Nanobody side chains at the surface of a RelE/ParE family toxin

The site on this protein mixes two kinds of chemistry. Its helices and a neighboring strand present hydrophobic side chains close beside acidic ones, and a binder has to cover the former without leaving the latter buried and unpaired. The target was a RelE/ParE family toxin from a type II toxin-antitoxin system of Shinella, and the binder was a 126-residue nanobody.

Target sequence: MGAFRFTESAETDVDTVISYTMATWGDAQADAYIGGLFHILELISENPSLGRARSELAEGLHSFPYREHLIFYLIHDDAILVVRVLAAKQGLKSSFFKR

Starting nanobody: QVQLVESGGGLVQAGGSLRLSCAASGRTFGINLMGWFRQAQGKEREFVATIYAGDGSTYYTNSVKGRFTISRDDATNTVYLQMNSLKPEDTAIYYCAAKRFASSRDGYDPSVYDYWGQGTQVTVSS

Structure prediction before any mutation:
Amino acid sequence: MGAFRFTESAETDVDTVISYTMATWGDAQADAYIGGLFHILELISENPSLGRARSELAEGLHSFPYREHLIFYLIHDDAILVVRVLAAKQGLKSSFFKR
Amino acid sequence: QVQLVESGGGLVQAGGSLRLSCAASGRTFGINLMGWFRQAQGKEREFVATIYAGDGSTYYTNSVKGRFTISRDDATNTVYLQMNSLKPEDTAIYYCAAKRFASSRDGYDPSVYDYWGQGTQVTVSS
Repeated sequence: MGAFRFTESAETDVDTVISYTMATWGDAQADAYIGGLFHILELISENPSLGRARSELAEGLHSFPYREHLIFYLIHDDAILVVRVLAAKQGLKSSFFKR
Repeated sequence: QVQLVESGGGLVQAGGSLRLSCAASGRTFGINLMGWFRQAQGKEREFVATIYAGDGSTYYTNSVKGRFTISRDDATNTVYLQMNSLKPEDTAIYYCAAKRFASSRDGYDPSVYDYWGQGTQVTVSS
């Protein structure tokens, strides 16, 4: 059994996506997004190697795609730590992932 | 940015029933762990019941199993505690607690929860 946690930055990223989704598509779409996100995170936490290594961005960083976003996480003890949830088409900089 | 408001407390005779409600407002999307704790006068806050929205799992402290039922209305982000067969030992302030983005069923530990209500008094007379 794996577990996941969020940094404050990751929570803020998800809040932004949720707010936009509610304003654009309504509450049902926001519910679907968050429910699917939790499901994917459970899968990743059971096998953290499922994500792609992103050492070019930060040491130990992994990414996993979810809808229009990338979930960025670190493997920490017996869990994953979600550090960012960013648009898949967004330009990426190492500064987004400061430890 | 999440507010929790408890209601439904009061005075009841032993053997009676009460239903507590806890309504969440504010940034409620992602709340997937909610629970009830209680604190008797002069004692530490103790775990009562928790519910995990992912799979609907519920957990209870031993002293309330079979008498208390936790449930959740996802549409209103409201959690309930149905308390039956109340005993004087159930007298306490009952607190609702919640966590956004919980990954596991570690709801026994009060330190897990990020948000707490102000509490509602339950008094059970003999």

None of these nanobodies was made or assayed, and all structures and binding effects were computed. Numbering runs sequentially along each chain, with no antibody scheme applied.

At the start, R27 in the binder's CDR1 and R100 in its CDR3 both formed salt bridges with target D15. Binder F29, N32 and F101 covered a largely hydrophobic patch, and S103 reached the target's strand. Each candidate was made from the best design so far and compared with it.

The first candidate was F101→Y. The phenylalanine had rested against target F6, E11, V14, I34 and F38. Should this mutation be adopted alone, the model indicated, the target would be held more weakly. No reliable binding geometry emerged, so the cause was uncertain, though the added hydroxyl may have lacked a partner in this setting.

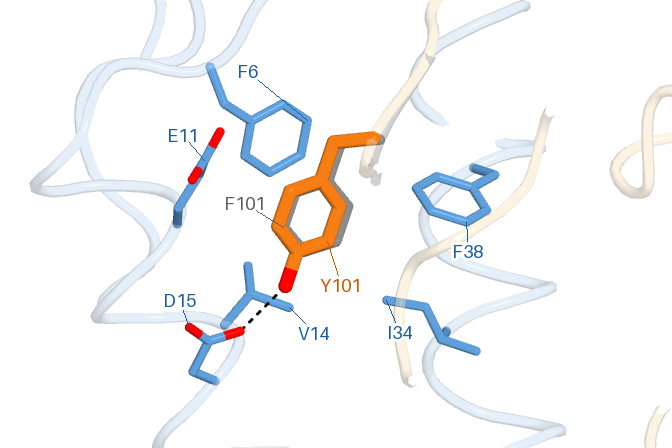
Binder F101→Y beside target F6, E11, V14, D15, I34 and F38, with the old side chain gray, the new one orange and target residues blue. In every panel, a dashed line is a polar contact in that particular model; only those that persist from model to model count as bonds in the text.

Next came F29→L + Y52→W. F29 had spread across target I18, M22, D27, A30 and D31, while Y52 in CDR2 only grazed target E42. For this variant, the predicted affinity declined sharply. The nanobody could not be placed with confidence, and lost coverage at 29 could not be separated from added bulk at 52.

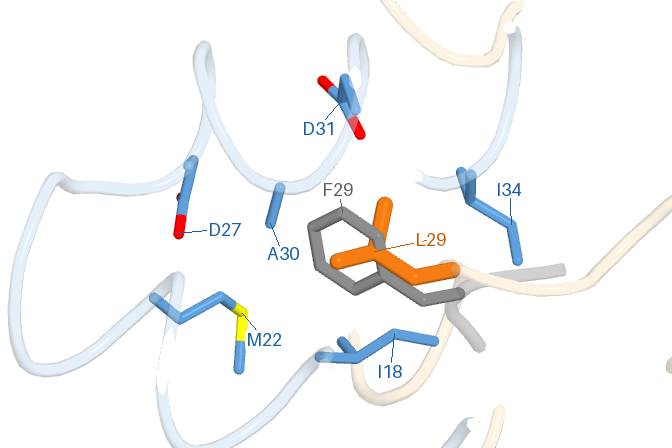
Binder F29→L with target I18, M22, D27, A30, D31 and I34.

R100→H + F101→L altered the CDR3 salt bridge to target D15 and the ring lying against target F6, V14 and F38. The variant was predicted to bind much worse, and its position on the target was unresolved. Histidine is shorter than arginine and mostly uncharged, and leucine offers no flat aromatic face, so either could have contributed.

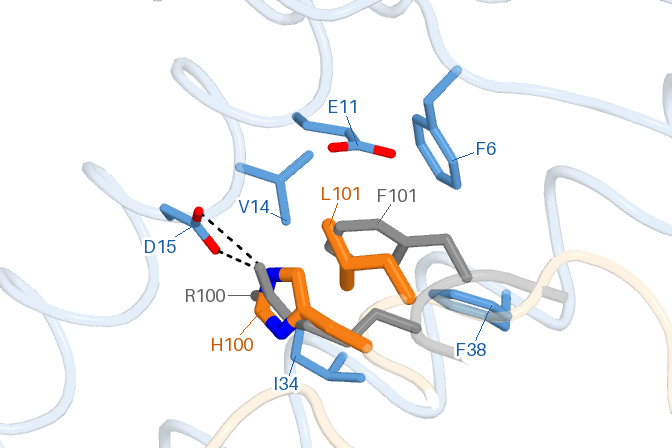
Binder R100→H + F101→L with target F6, E11, V14, D15, I34 and F38.

F29→I + N32→Q changed the ring near target I18 and M22 and the amide touching target F38. With both in place, the target was expected to be held about equally tightly. I29 kept all of the ring's partners except target D31, and Q32 still met F38. Binder Y52 gained contact with target E42 as F101 lost target I34. An aromatic ring at 29 seemed dispensable, but the starting design stayed in place.

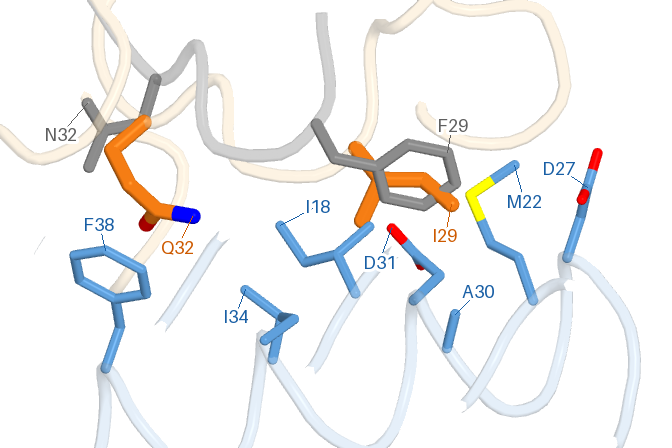
Binder F29→I + N32→Q with target I18, M22, D27, A30, D31, I34 and F38.

G30→M added a side chain where the binder had only skimmed target I34 and F38. The computed affinity held steady. Methionine settled against both residues, but binder F29 lost target A30 and D31, and N32 lost target F38. The gains and losses may have cancelled, and the mutation was not kept at this point.

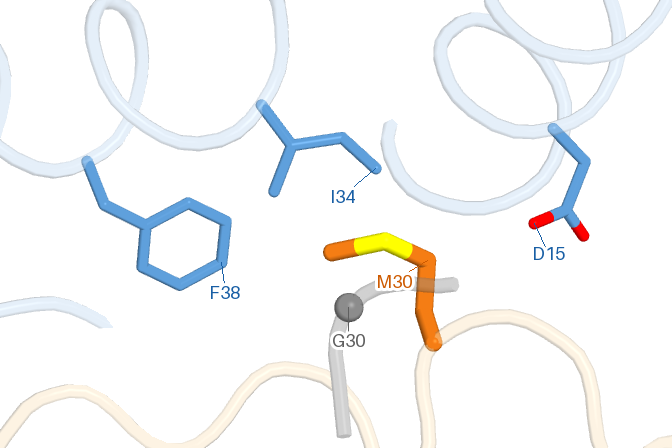
Binder G30→M with target D15, I34 and F38.

G30→M + F101→Y combined two earlier mutations, at the glycine near target I34 and F38 and the ring that shared those neighbors. This variant was predicted to bind better and became the best design so far. M30 lay against target I18, I34 and F38, with the same losses at binder F29 and N32 as before. Y101 gave up I34, kept its other partners and hydrogen-bonded to target D15. Binder R27 gained a salt bridge to target E8 and a hydrogen bond to T12. Neither mutation had helped alone, so the benefit belonged to the pair. Perhaps methionine took over the packing at I34 and let the tyrosine sit where its hydroxyl had a partner.

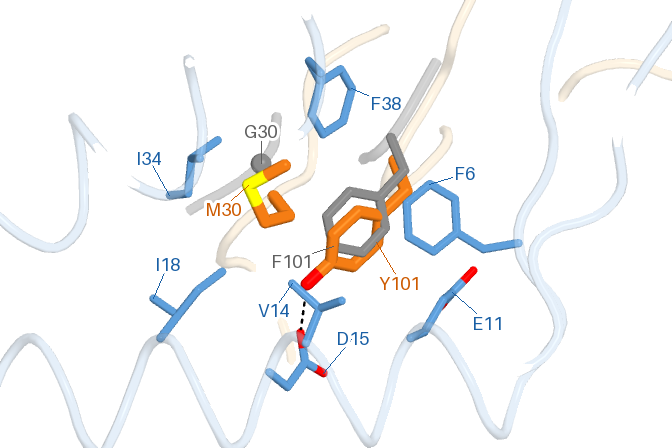
Binder G30→M + F101→Y with target F6, E11, V14, D15, I18, I34 and F38.

With that pair carried forward, S103→N replaced a serine that touched target F4 and hydrogen-bonded to its backbone. Were it adopted, the model would have the target held more weakly. Asparagine kept both interactions, and binder Y101 even added contacts with target D15 and the E11 backbone. The contacts did not explain the decline.

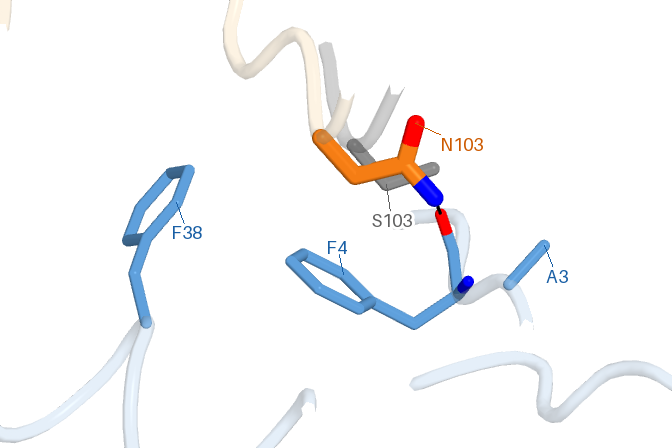
Binder S103→N with target A3, F4 and F38.

M30→R exchanged the methionine lying on target I18, I34 and F38. Predicted affinity fell steeply, and no dependable complex was obtained. Arginine is also long and flexible, but its charged tip was probably costly to bury among these hydrophobic residues.

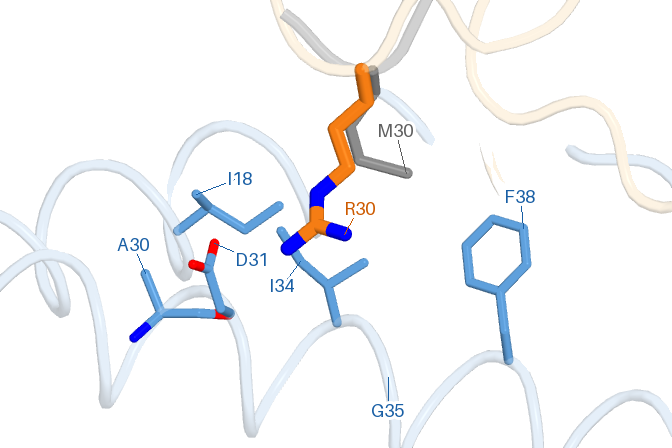
Binder M30→R, laid onto the earlier design's pose, with target I18, A30, D31, I34, G35 and F38.

A102→N enlarged a CDR3 residue that only brushed target F38. The variant was computed to bind far worse, with no trustworthy placement. Although the alanine made little contact, it sat between two interface residues, where a larger polar group may have crowded the target or distorted the loop.

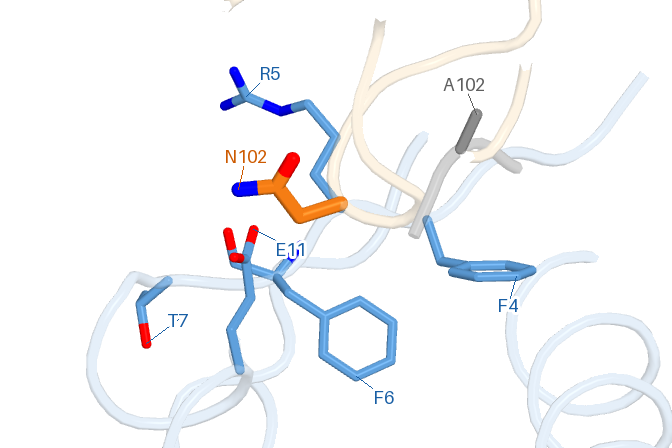
Binder A102→N, laid onto the earlier design's pose, with target F4, R5, F6, T7 and E11.

M30→R + D114→N paired the change at target I18, I34 and F38 with one at a CDR3 aspartate that had no consistent target contact. With these adopted, the target was expected to be held much more weakly. The binding geometry was again uncertain. R30 alone had done similar damage, so removing the negative charge offered no rescue, and its own effect remained unknown.

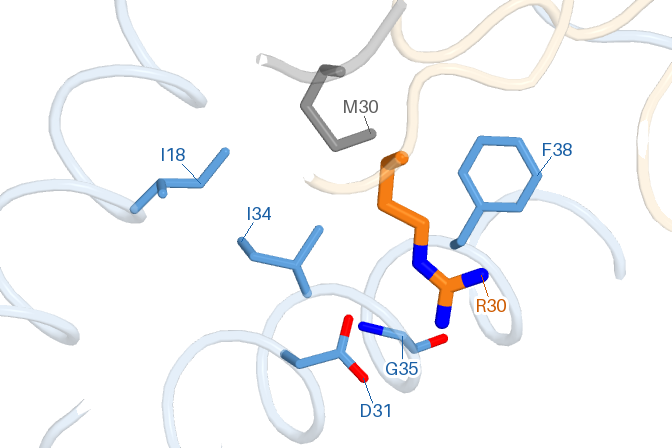
Binder M30→R with target I18, D31, I34, G35 and F38.

M30→R + A102→G replaced the same methionine along with the alanine at the fringe of target F38. The modelled affinity dropped greatly, and no convincing complex formed. Any room or flexibility supplied by glycine apparently did not offset the arginine.

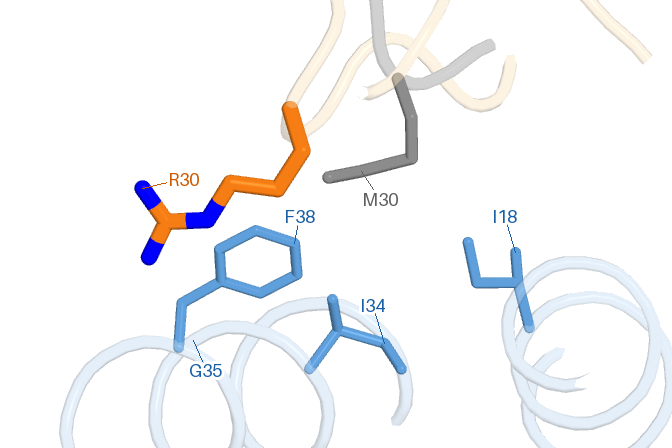
Binder M30→R with target I18, I34, G35 and F38.

In F29→R + R100→N, the phenylalanine replaced was by now resting against target D15, and the arginine had been bridging target E11 and D15. The variant was predicted to bind worse. The nanobody shifted, with R29 touching target M22 and I34 and forming salt bridges to target D27 and D31, while N100 made no lasting contact. Despite small gains elsewhere, binder R27 lost target E8 and T12, and S103 lost its backbone hydrogen bond. The new charge pairs seemed a poor exchange for the old network.

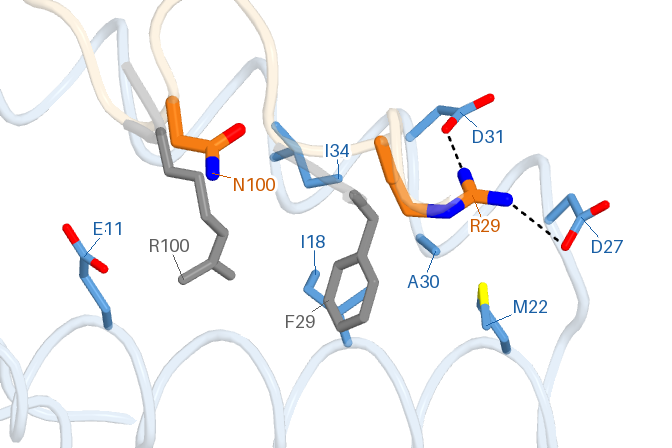
Binder F29→R + R100→N with target E11, I18, M22, D27, A30, D31 and I34.

S103→R returned to the serine bonded to the backbone of target F4. Should arginine go there, the calculation suggested, the target would be held far more weakly. The model could not settle on a binding arrangement. Taken with the asparagine result, this suggested that a small side chain suits the close approach to the strand.

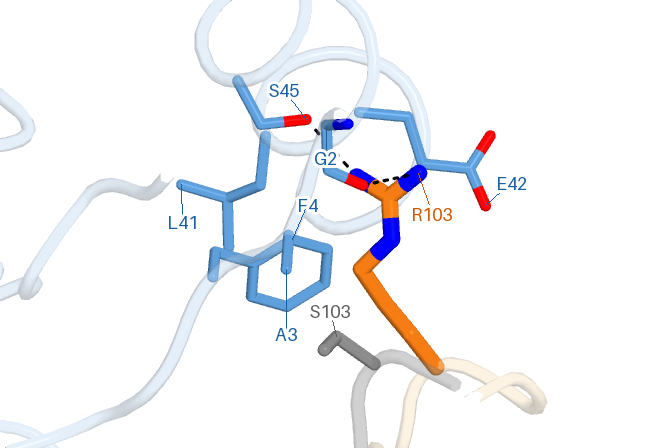
Binder S103→R with target G2, A3, F4, L41, E42 and S45.

R100→N + S103→N changed both the bridge to target E11 and D15 and the serine at target F4. For this variant, predicted affinity declined severely, and its placement was unreliable. The drop exceeded that for S103→N alone, which pointed to a further cost from losing the arginine.

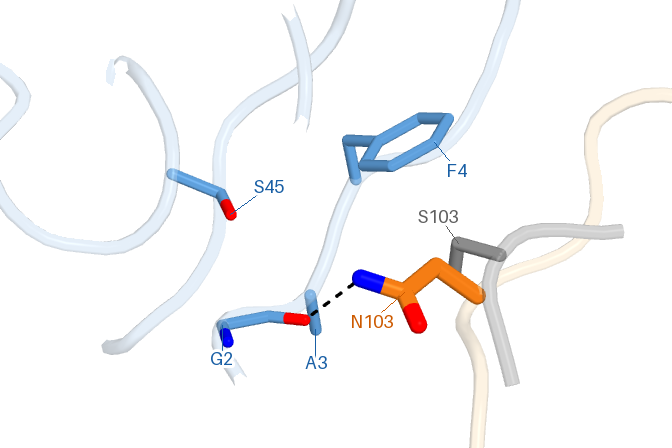
Binder S103→N with target G2, A3, F4 and S45.

F29→L + M30→G shrank the ring at target D15 and removed the side chain covering target I18, I34 and F38. The variant was expected to bind much worse. In a shifted complex, L29 met target I18 and M22, and G30 scarcely reached I34 and F38. Binder N32 regained target F38 and Y52 hydrogen-bonded to target E42, but R27 lost target E8 and T12, and R100 lost target E11. This fitted the idea that Y101 depends on M30, although leucine's share was not isolated.

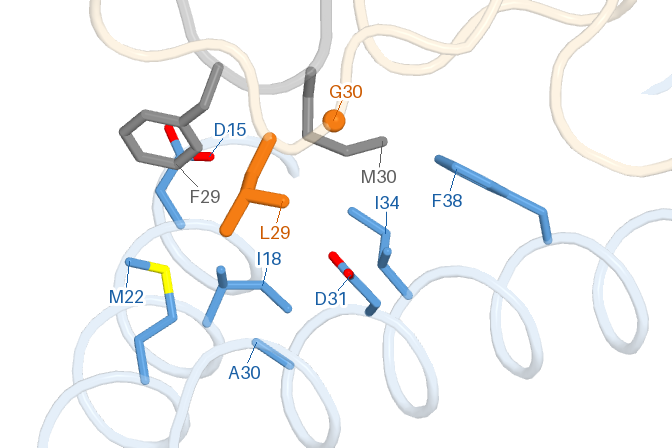
Binder F29→L + M30→G with target D15, I18, M22, A30, D31, I34 and F38.

F29→T put a small, branched, hydroxyl-bearing residue in place of the ring against target D15. With it adopted, the target was predicted to be held more tightly, and this became the best design so far. T29 touched both target D15 and I18, while binder Y101 gained packing against D15 and a hydrogen bond to the target's E11 backbone. With M30 already covering the hydrophobic patch, a compact and partly polar residue probably fitted the boundary between acid and hydrocarbon better than a ring did.

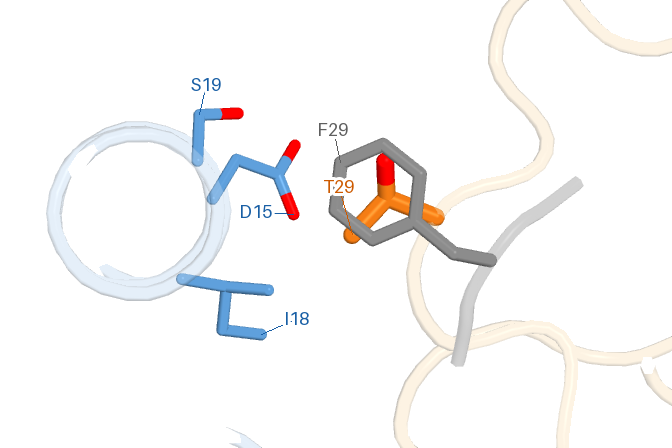
Binder F29→T with target D15, I18 and S19.

R27→K + Y101→I was made with T29 retained. R27 had engaged target E8, T12 and D15, and Y101 had lain against target F6, E11, V14, D15 and F38, hydrogen-bonding to D15 and to the backbone. The computed affinity fell a long way, and no credible complex remained. Lysine keeps the charge but lacks arginine's broad hydrogen-bonding group, and isoleucine has neither ring nor hydroxyl. Their separate costs were unknown.

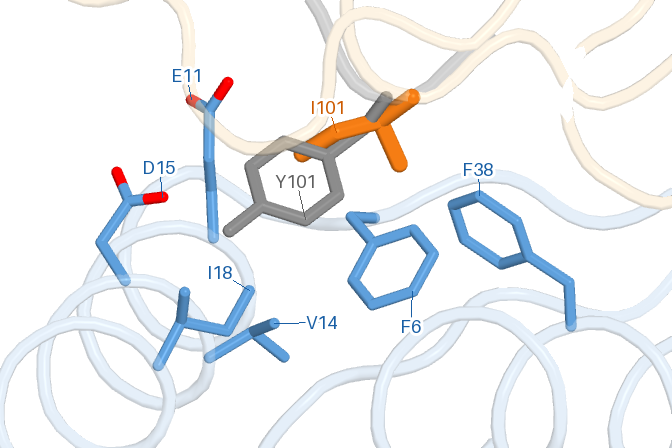
Binder Y101→I with target F6, E11, V14, D15, I18 and F38.

The best design overall carried F29→T + G30→M + F101→Y. It was predicted to bind far better than the starting nanobody, with moderate confidence in the modelled interface.

Final nanobody: QVQLVESGGGLVQAGGSLRLSCAASGRTTMINLMGWFRQAQGKEREFVATIYAGDGSTYYTNSVKGRFTISRDDATNTVYLQMNSLKPEDTAIYYCAAKRYASSRDGYDPSVYDYWGQGTQVTVSS

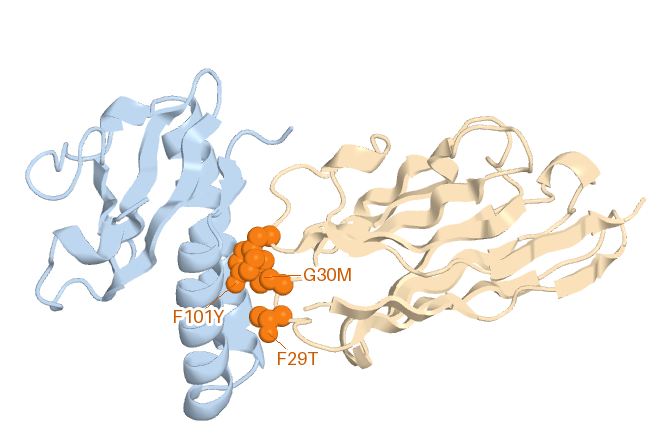
The final complex, with the target pale blue, the binder pale orange and the side chains that differ from the start as orange spheres.

For this target, the predictions favored a hydrophobic center flanked by partners for its acidic residues. Binder position 30 suited a flexible nonpolar side chain such as methionine over target I18, I34 and F38. Position 101 suited an aromatic ring against target F6, V14 and F38, with tyrosine's bond to D15 preferred only alongside M30. Arginines at binder 27 and 100 paired with target E8, E11 and D15, though neither was replaced on its own. Compact residues did best around these anchors: threonine at 29 beside target D15 and I18, alanine at 102, and serine at 103 against the backbone of target F4. The predictions argued against arginine at 30, larger polar side chains at 102 or 103, and combinations that gave up either arginine or the ring at 101.